The target was an XRE family transcriptional regulator from Brachyspira, possibly a single domain of it.

Target sequence: MEKNGGEIIRELRLKKGLTIKEVAEKIGVHYVFLSRLERNLEKPAEDTVIKLANLLEYKSDVNILIASFGRVPKSIEKIILDDPELINQLPQFYKNVKRRKNNK

Starting minibinder: SREELERLLRRFRRLLDNFERAVIAARGGSPEEDVDFDEEDMETPSARAAMEAAMEFAEFIKARMGLTDDELYALAA

Modelled complex:
């Protein structure tokens, strides 16, 4: 099962041995926000997710972490909006990706 | 205005402090102890009521001042 964004942040924080208050101070937010974020009770802005990813040394593409909180990353949104042909082709691309994952 | 925002932030911080005290009281710990919130501690009736009051006021501030959650919690930090 894919972990949700809050769970990923909590696991990374605990691996680094940091408290909620320590991380919240380092990224400049009240710790209650981070506590709620880790439980998926907050939908953080993309910039907040990027700060957390950098601080906690998230190893994958940060766009994956942003998406785990239910946001389309700004870089992806821009690509989609800048190219009507990509929007036209996107449904078929999605089908091909899902077919490949199912065959593995 | 700036004065209004600062007044609202002071109330918001107080509501968040009430929540922290309720969580700490559920454990029997001191109010100054660092809190890494356990789900059980946060789901007591008093902690839940305190959080609900804080969230209601947060929605009021956000609507009135045009803030996102991230901006509000940065200002309250």
């Amino acid at each position: 099962m894919e972990k949700n964004g809050g769970e990923i942040i909590r696991e990374l924080r605990l691996k680094k041995g940091l408290t909620i208050k320590e991380v919240a101070e380092k990224i400049g937010v009240h710790y209650v926000f981070l506590s709620r974020l880790e439980r998926n009770l907050e939908k953080p802005a993309e910039d907040t997710v990027i700060k957390l990813a950098n601080l906690l040394e998230y190893k994958s593409d940060v766009n994956i972490l942003i998406a785990s909180f239910g946001r389309v990353p700004k870089s992806i949104e821009k690509i989609i909006l800048d190219d009507p042909e990509l929007i036209n082709q996107l449904p078929q691309f999605y089908k091909n990706v899902k077919r490949r994952k199912n065959n593995k | 205005s700036r004065e209004e925002l600062e007044r609202l932030l002071r109330r918001f911080r107080r509501l968040l402090d009430n929540f922290e005290r309720a969580v700490i009281a559920a454990r029997g710990g001191s109010p100054e102890e660092d809190v890494d919130f356990d789900e059980e501690d946060m789901e007591t009736p008093s902690a839940r009521a305190a959080m609900e009051a804080a969230m209601e006021f947060a929605e009021f501030i956000k609507a009135r001042m045009g803030l996102t959650d991230d901006e509000l919690y940065a200002l309250a930090a």

All structures and binding outcomes here came from computational prediction, and none was measured in an experiment.

We began with L16Y/E33L. The binder's Leu16, in helix 1, rested against the target's His30 and Val32, while its loop residue Glu33 only grazed the target's Lys21. Should this pair be adopted, the prediction ran, the target would be held far more weakly. The variant had no reliable docked position, and the starting design remained our template. Tyrosine may have been too bulky for the leucine's place, though the two replacements could not be judged separately.

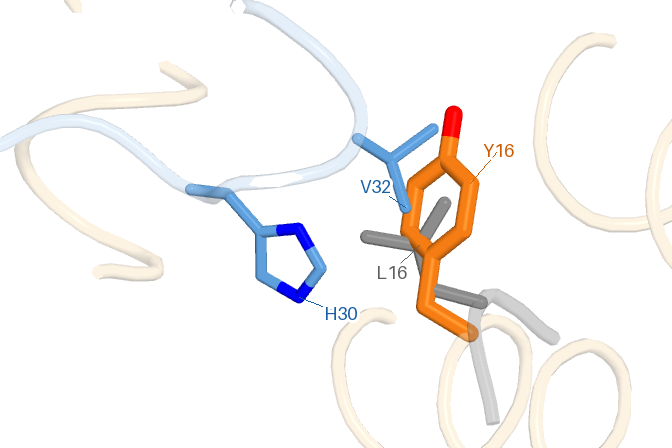
L16Y is shown with the target's His30 and Val32, with the old side chain gray, the new one orange and target residues blue. Only one of the repeated predictions is pictured each time, with dashes for its possible hydrogen bonds; a bond that most other predictions lack is treated as absent in the text.

Round two tried Y73E in helix 4. The binder's Tyr73 lay against the target's His30, Val32 and Phe33 and shared a backbone hydrogen bond with His30. With Y73E, the binder appeared in the model to bind much less tightly, and no dependable complex emerged. Glutamate probably failed to cover this largely nonpolar patch, where burying a charge would also be costly.

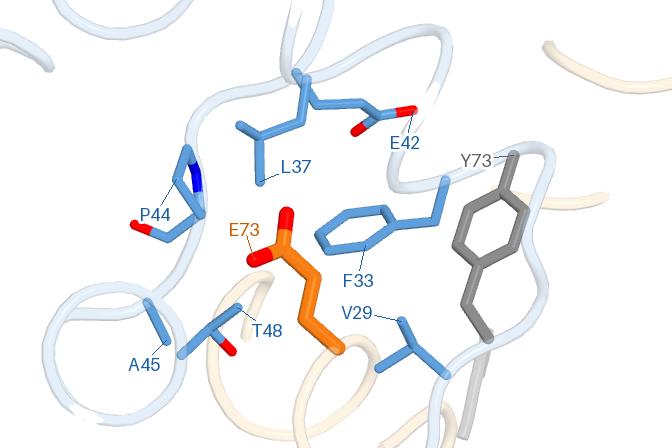
Y73E is laid onto the earlier pose, near the target's Val29, Phe33, Glu42 and Pro44.

Next came P31E, at a binder loop proline with no lasting target contact. Predicted affinity stayed about the same, and the template was kept. The glutamate found no partner either, although the binder's Ala77 picked up a contact with the target's His30. Position 31 seemed to lie outside the interface.

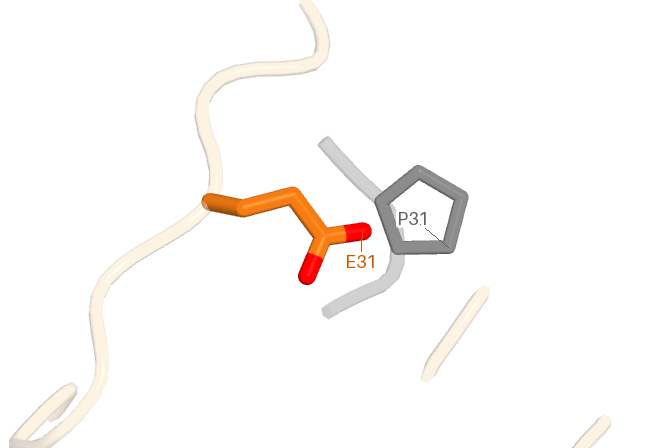
P31E is shown with the old binder laid onto the new pose and no target residue close enough to draw.

Round four combined E20Y/E33Q. In helix 1, the binder's Glu20 formed a salt bridge with the target's Lys21 and a hydrogen bond to its Tyr31; Glu33 just brushed that lysine. The computed verdict was weaker binding than the template's. Tyr20 touched both partners and hydrogen-bonded to Lys21, while Gln33 stayed marginal. The binder's Met51 and Tyr73 also lost the target's Val32. Giving up the charge pair was a plausible cause, but neither replacement was isolated.

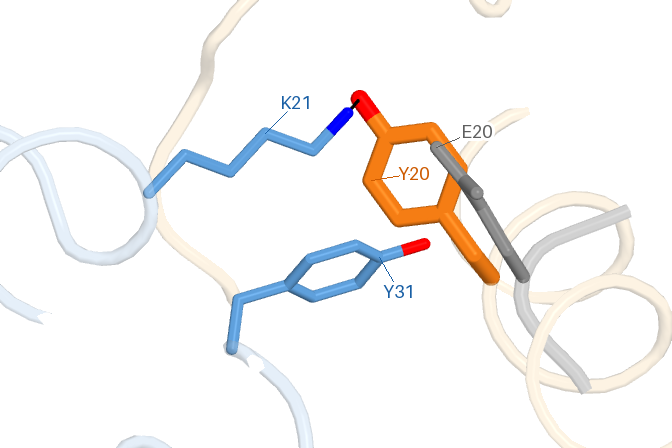
E20Y is shown with the target's Lys21 and Tyr31.

Round five made D69Y in helix 4, where the binder's Asp69 sat near a like charge, the target's Glu42. Should D69Y be adopted, the modelled hold on the target would weaken. The tyrosine hardly reached Glu42 and added no firm contact. Removing the repulsion was apparently not enough when a large ring took its place.

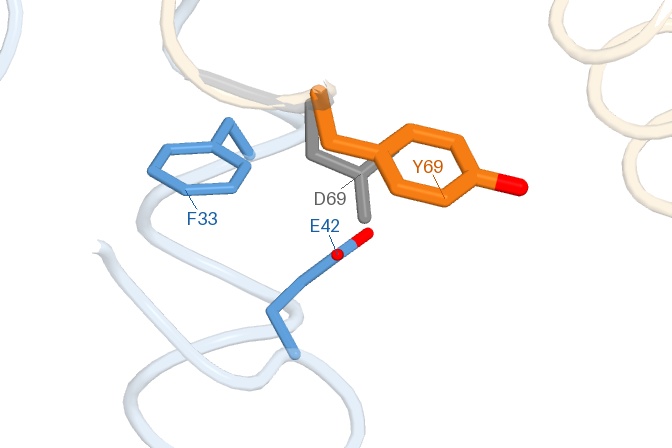
D69Y is shown with the target's Phe33 and Glu42.

We then came to A74Y/A77Q. The binder's Ala74, in helix 4, skimmed the target's Gly28 and Val29, and its terminal Ala77 rested on Val29. With this pair, the binder was predicted to bind far less tightly. Tyr74 remained peripheral, while Gln77 touched Gly28, Val29 and His30 and hydrogen-bonded to the Val29 backbone. These added contacts did not explain the loss, a reminder that a busier interface need not be a better one.

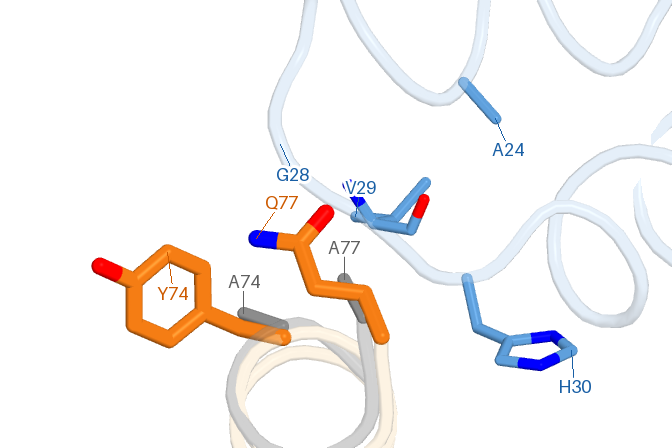
A74Y/A77Q is shown with the target's Ala24, Gly28, Val29 and His30.

Round seven tested Y73F, removing the hydroxyl from the binder's ring over the target's His30, Val32 and Phe33. Predicted affinity went up, and this variant became the template. Phe73 kept all those contacts and the backbone hydrogen bond, and the binder's Asp69 now also leaned on the target's Glu42. The ring probably did the useful work, while the hydroxyl may have been an awkward polar group in a snug site.

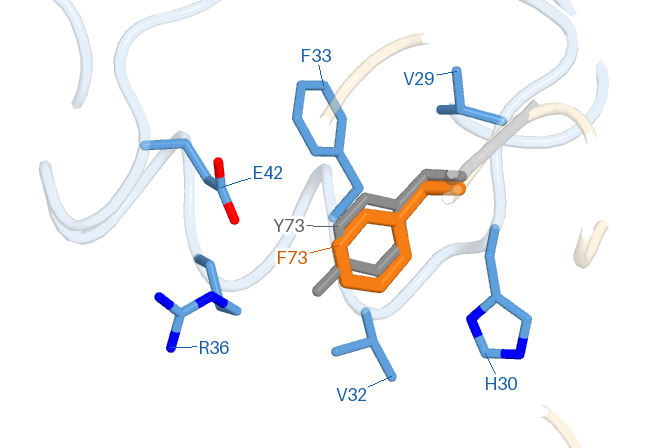
Y73F is shown with the target's His30, Val32, Phe33 and neighboring residues.

Round eight brought A22V/F73W. The binder's Ala22, in helix 1, had no stable partner, and Phe73 covered the patch around the target's Val32. The model called binding weakened relative to the new template. Val22 stayed out of contact and Trp73 kept the phenylalanine's partners, but the binder's Asp69 lost the target's Phe33 and Glu42, and its Asp70 lost Phe33. The larger ring may have nudged helix 4 away, although the valine could have contributed.

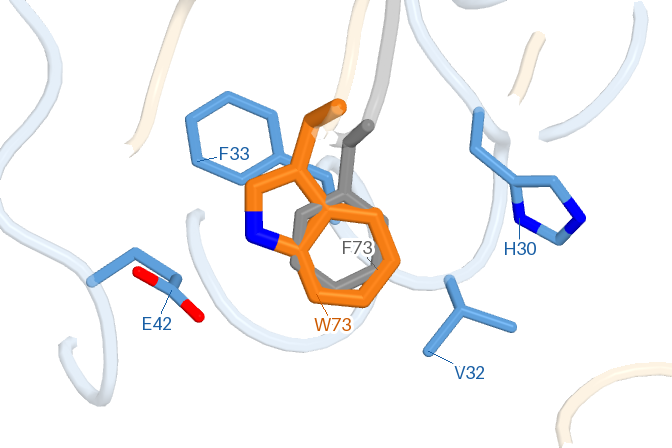
F73W is shown with the target's His30, Val32, Phe33 and Glu42.

In round nine, E33D/F73L changed the binder's glutamate at the fringe of the target's Lys21 and its ring on His30, Val32 and Phe33. Should both be adopted, the target was expected to be held far more weakly. The model could not place the binder with confidence. Losing the ring seemed the likelier cause, given how little Glu33 touched, but this pair could not establish that.

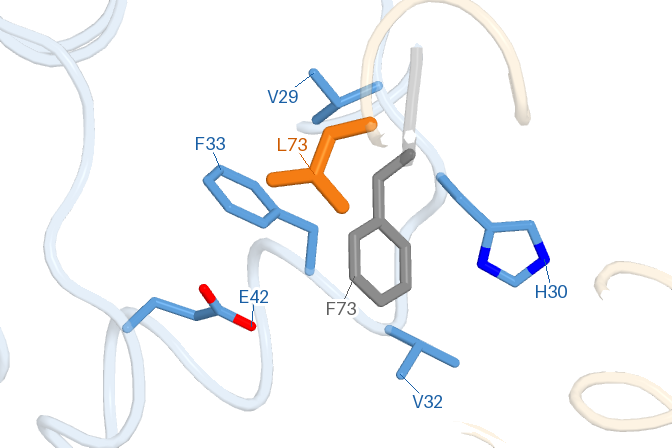
F73L is laid onto the earlier pose, near the target's His30, Val32 and Phe33.

Round ten tried F19Y in helix 1, where the binder's Phe19 pressed on the target's Val32. With F19Y, the modelled binder appeared to bind about as tightly, and the template stood. Tyr19 kept the valine contact, though the binder's Asp69 lost the target's Phe33. This site seemed to have room for a hydroxyl without rewarding it.

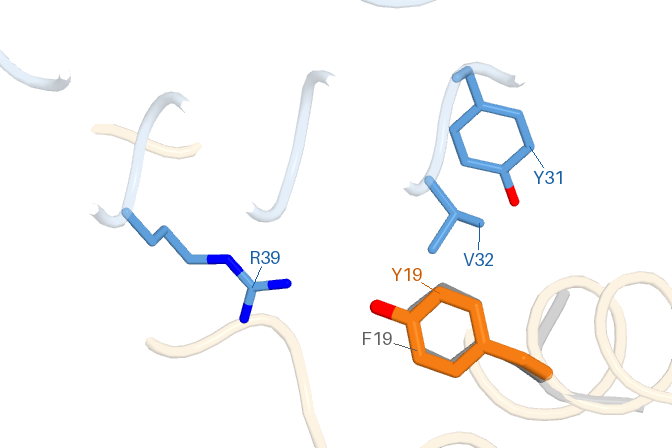
F19Y is shown with the target's Tyr31, Val32 and Arg39.

Next, E20L replaced the binder's glutamate that linked the target's Lys21 and Tyr31. Predicted affinity went down. Leu20 lay against Tyr31 but could form neither the salt bridge nor the hydrogen bond. Taken with round four, this suggested that the carboxylate offered something nonpolar contact could not make up for.

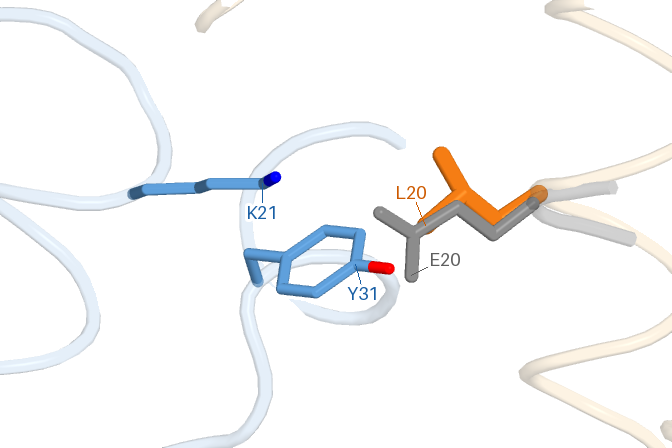
E20L is shown with the target's Lys21 and Tyr31.

Round twelve made D70E in helix 4. The binder's Asp70 nestled against the target's Phe33, Pro44 and Ala45, hydrogen-bonding to the Ala45 backbone and to Thr48. The computed call was weaker binding. Glu70 kept both hydrogen bonds and Phe33, but now packed against Thr48 instead of Pro44 and Ala45. The binder's Leu16 and Met51 lost the target's Val32, and its Asp69 lost Phe33. One extra methylene probably shifted how the whole binder sat.

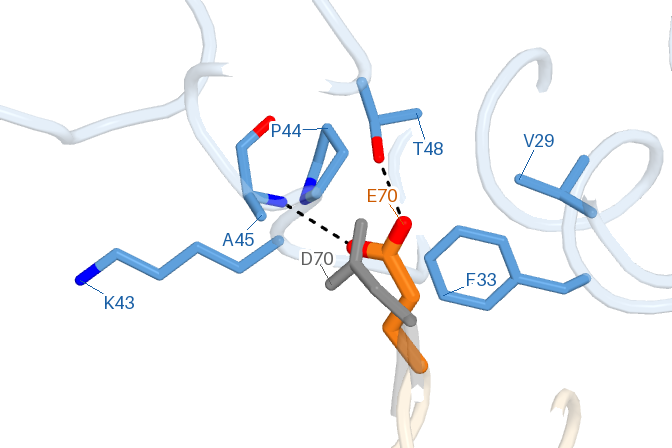
D70E is shown with the target's Phe33, Pro44, Ala45 and Thr48.

Round thirteen paired D69K/F73S. The binder's Asp69 touched the target's Phe33 and Glu42, and Phe73 lay over His30, Val32 and Phe33. Should these be adopted, the model indicated, the hold would be much weaker. No trustworthy binding arrangement was found. Lysine might in principle have paired with Glu42, but any benefit could have been hidden by trading the ring for a small polar serine.

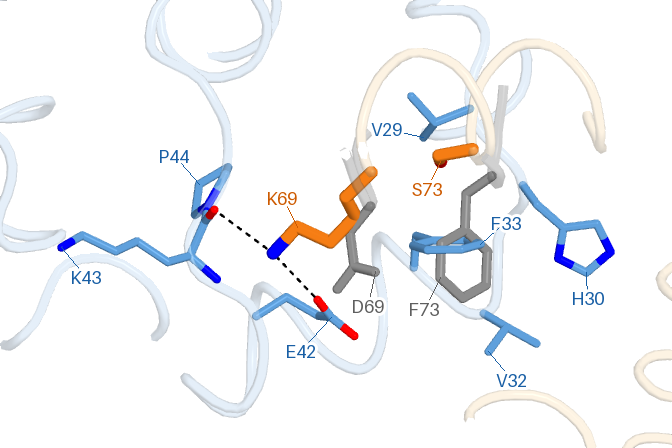
D69K/F73S is shown with the target's His30, Val32, Phe33 and Glu42.

Round fourteen tested E33L/D69S, at the binder's glutamate grazing the target's Lys21 and its aspartate beside Phe33 and Glu42. With this pair, the binder was predicted to bind more tightly, and the variant became the template. Leu33 made no persistent contact, while Ser69 kept Phe33 and hydrogen-bonded to Glu42. Exchanging a repulsion for a hydrogen bond, without tyrosine's bulk, was an appealing explanation, but neither replacement was tested alone. The tolerance of Leu33 here also pointed toward L16Y as the trouble in round one.

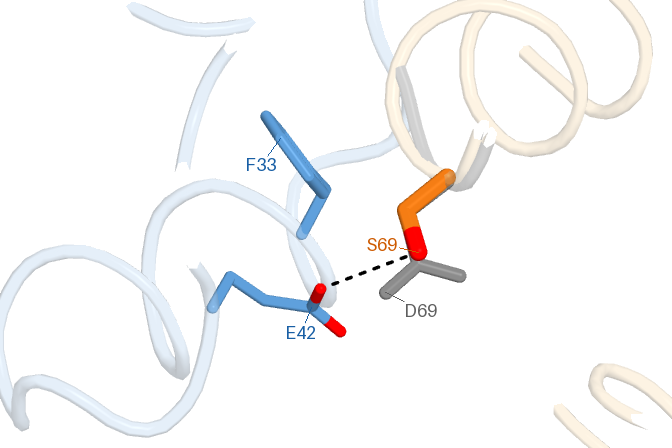
D69S is shown with the target's Phe33 and Glu42.

Then came D34E/F73W. The binder's loop residue Asp34 lightly touched the target's Thr19, and Phe73 still covered His30, Val32 and Phe33. Predicted affinity fell. Glu34 merely brushed the target's Lys21, the binder's Val35 gained Thr19, and Trp73 kept the ring's contacts. However, the binder's Ser69 lost its hydrogen bond to Glu42, and both Ser69 and Asp70 lost Phe33. The echo of round eight suggested crowding by tryptophan, though it again had a companion replacement.

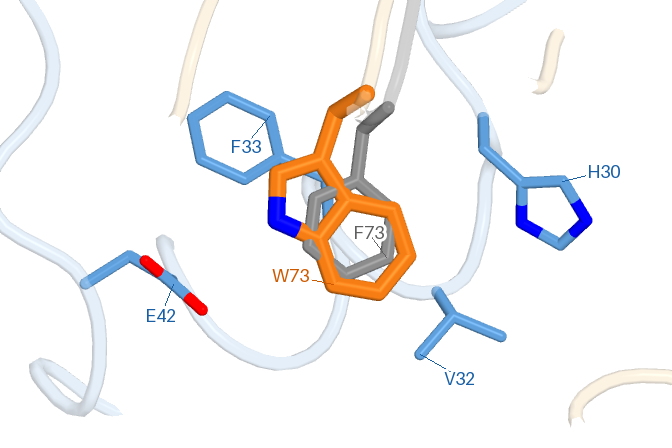
F73W is shown with the target's His30, Val32, Phe33 and Glu42.

Round sixteen tried F73L alone, at the same binder ring over the target's His30, Val32 and Phe33. The model judged binding far weaker and settled on no convincing complex. Leucine was thus enough to account for a loss like that in round nine. Hydrophobicity alone did not seem to suffice; the patch probably needed a flat aromatic face.

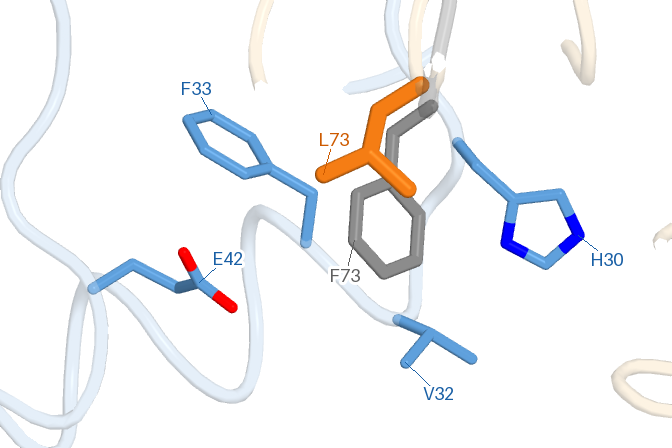
F73L is shown with the target's His30, Val32, Phe33 and Glu42.

Round seventeen revisited F19Y, the binder's ring on the target's Val32, in the current template. Should it be adopted, the predicted hold would be about equally tight. Tyr19 retained Val32, while the binder's Asp36 lost its packing and backbone hydrogen bond with the target's Ile20, and its Met42 lost Arg39. Those losses carried no clear cost, and the template was unchanged.

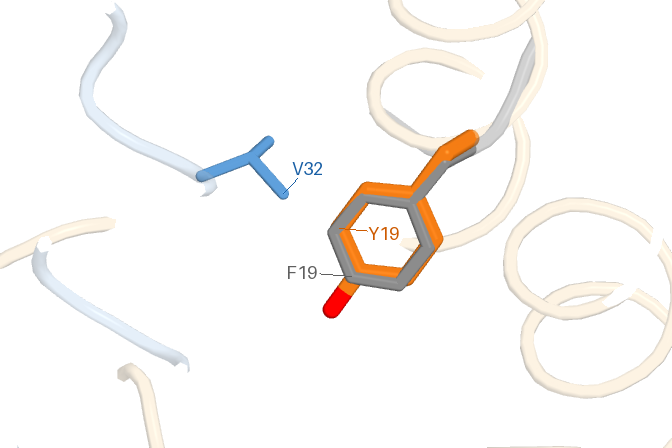
F19Y is shown with the target's Val32.

Round eighteen combined F19Y/S30I, changing that same ring on the target's Val32 and a binder loop serine with no regular partner. With both, the binder appeared in the model to bind just as tightly, so neither was carried forward. Tyr19 again met Val32, Ile30 stayed clear of the target, and the binder's Asp34 came near a like charge, the target's Glu22. Neither replacement seemed to offer the target anything new.

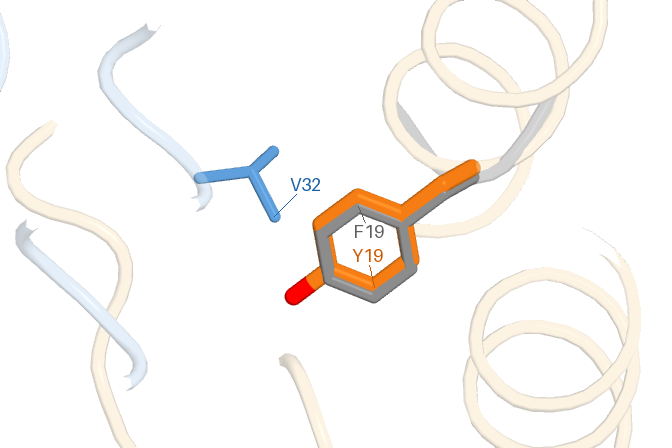
F19Y is shown beside the target's Val32.

The best design overall was the round fourteen template, carrying E33L/D69S/Y73F. It was predicted to bind far better than the starting design, with a confidently modelled interface.

Final sequence: SREELERLLRRFRRLLDNFERAVIAARGGSPELDVDFDEEDMETPSARAAMEAAMEFAEFIKARMGLTSDELFALAA

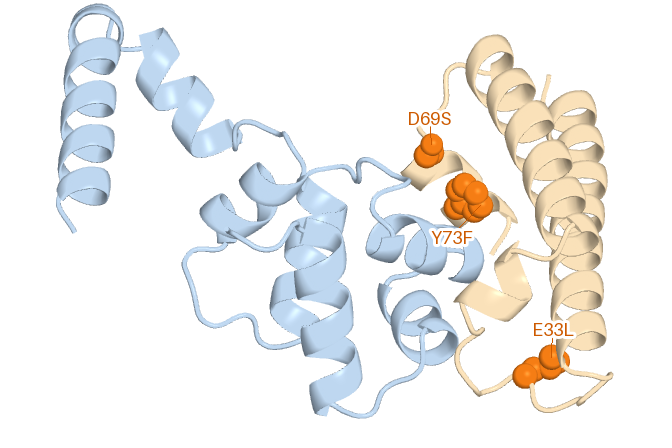
The whole final complex is shown with the target pale blue, the binder pale orange and the side chains that differ from the start as orange spheres.

What, then, did this target want? The predictions favored nonpolar cover over its His30, Val32 and Phe33. On the binder, that meant phenylalanine at 73, with tyrosine second best, alongside leucine at 16 and either phenylalanine or tyrosine at 19. Around that patch they favored well-fitted polar side chains: glutamate at 20 for the target's Lys21 and Tyr31, the short aspartate at 70 for its Ala45 backbone and Thr48, and probably a small neutral hydrogen-bond donor such as serine at 69 for its Glu42.

Other modelled contacts went untested. The binder's Asp36 and Glu39 formed salt bridges with the target's Arg13 and Arg10, respectively, its Phe37 met Tyr31, its Met42 met Arg39, and its Met51 and Met55 lay against Arg36.

Above all, the predictions argued against giving up the aromatic ring at binder position 73. They also disfavored removing the charge at 20, lengthening the acid at 70 and placing tyrosine at 69. On the less certain evidence of paired replacements, they favored avoiding tryptophan at 73 and added bulk at 16, 74 and 77.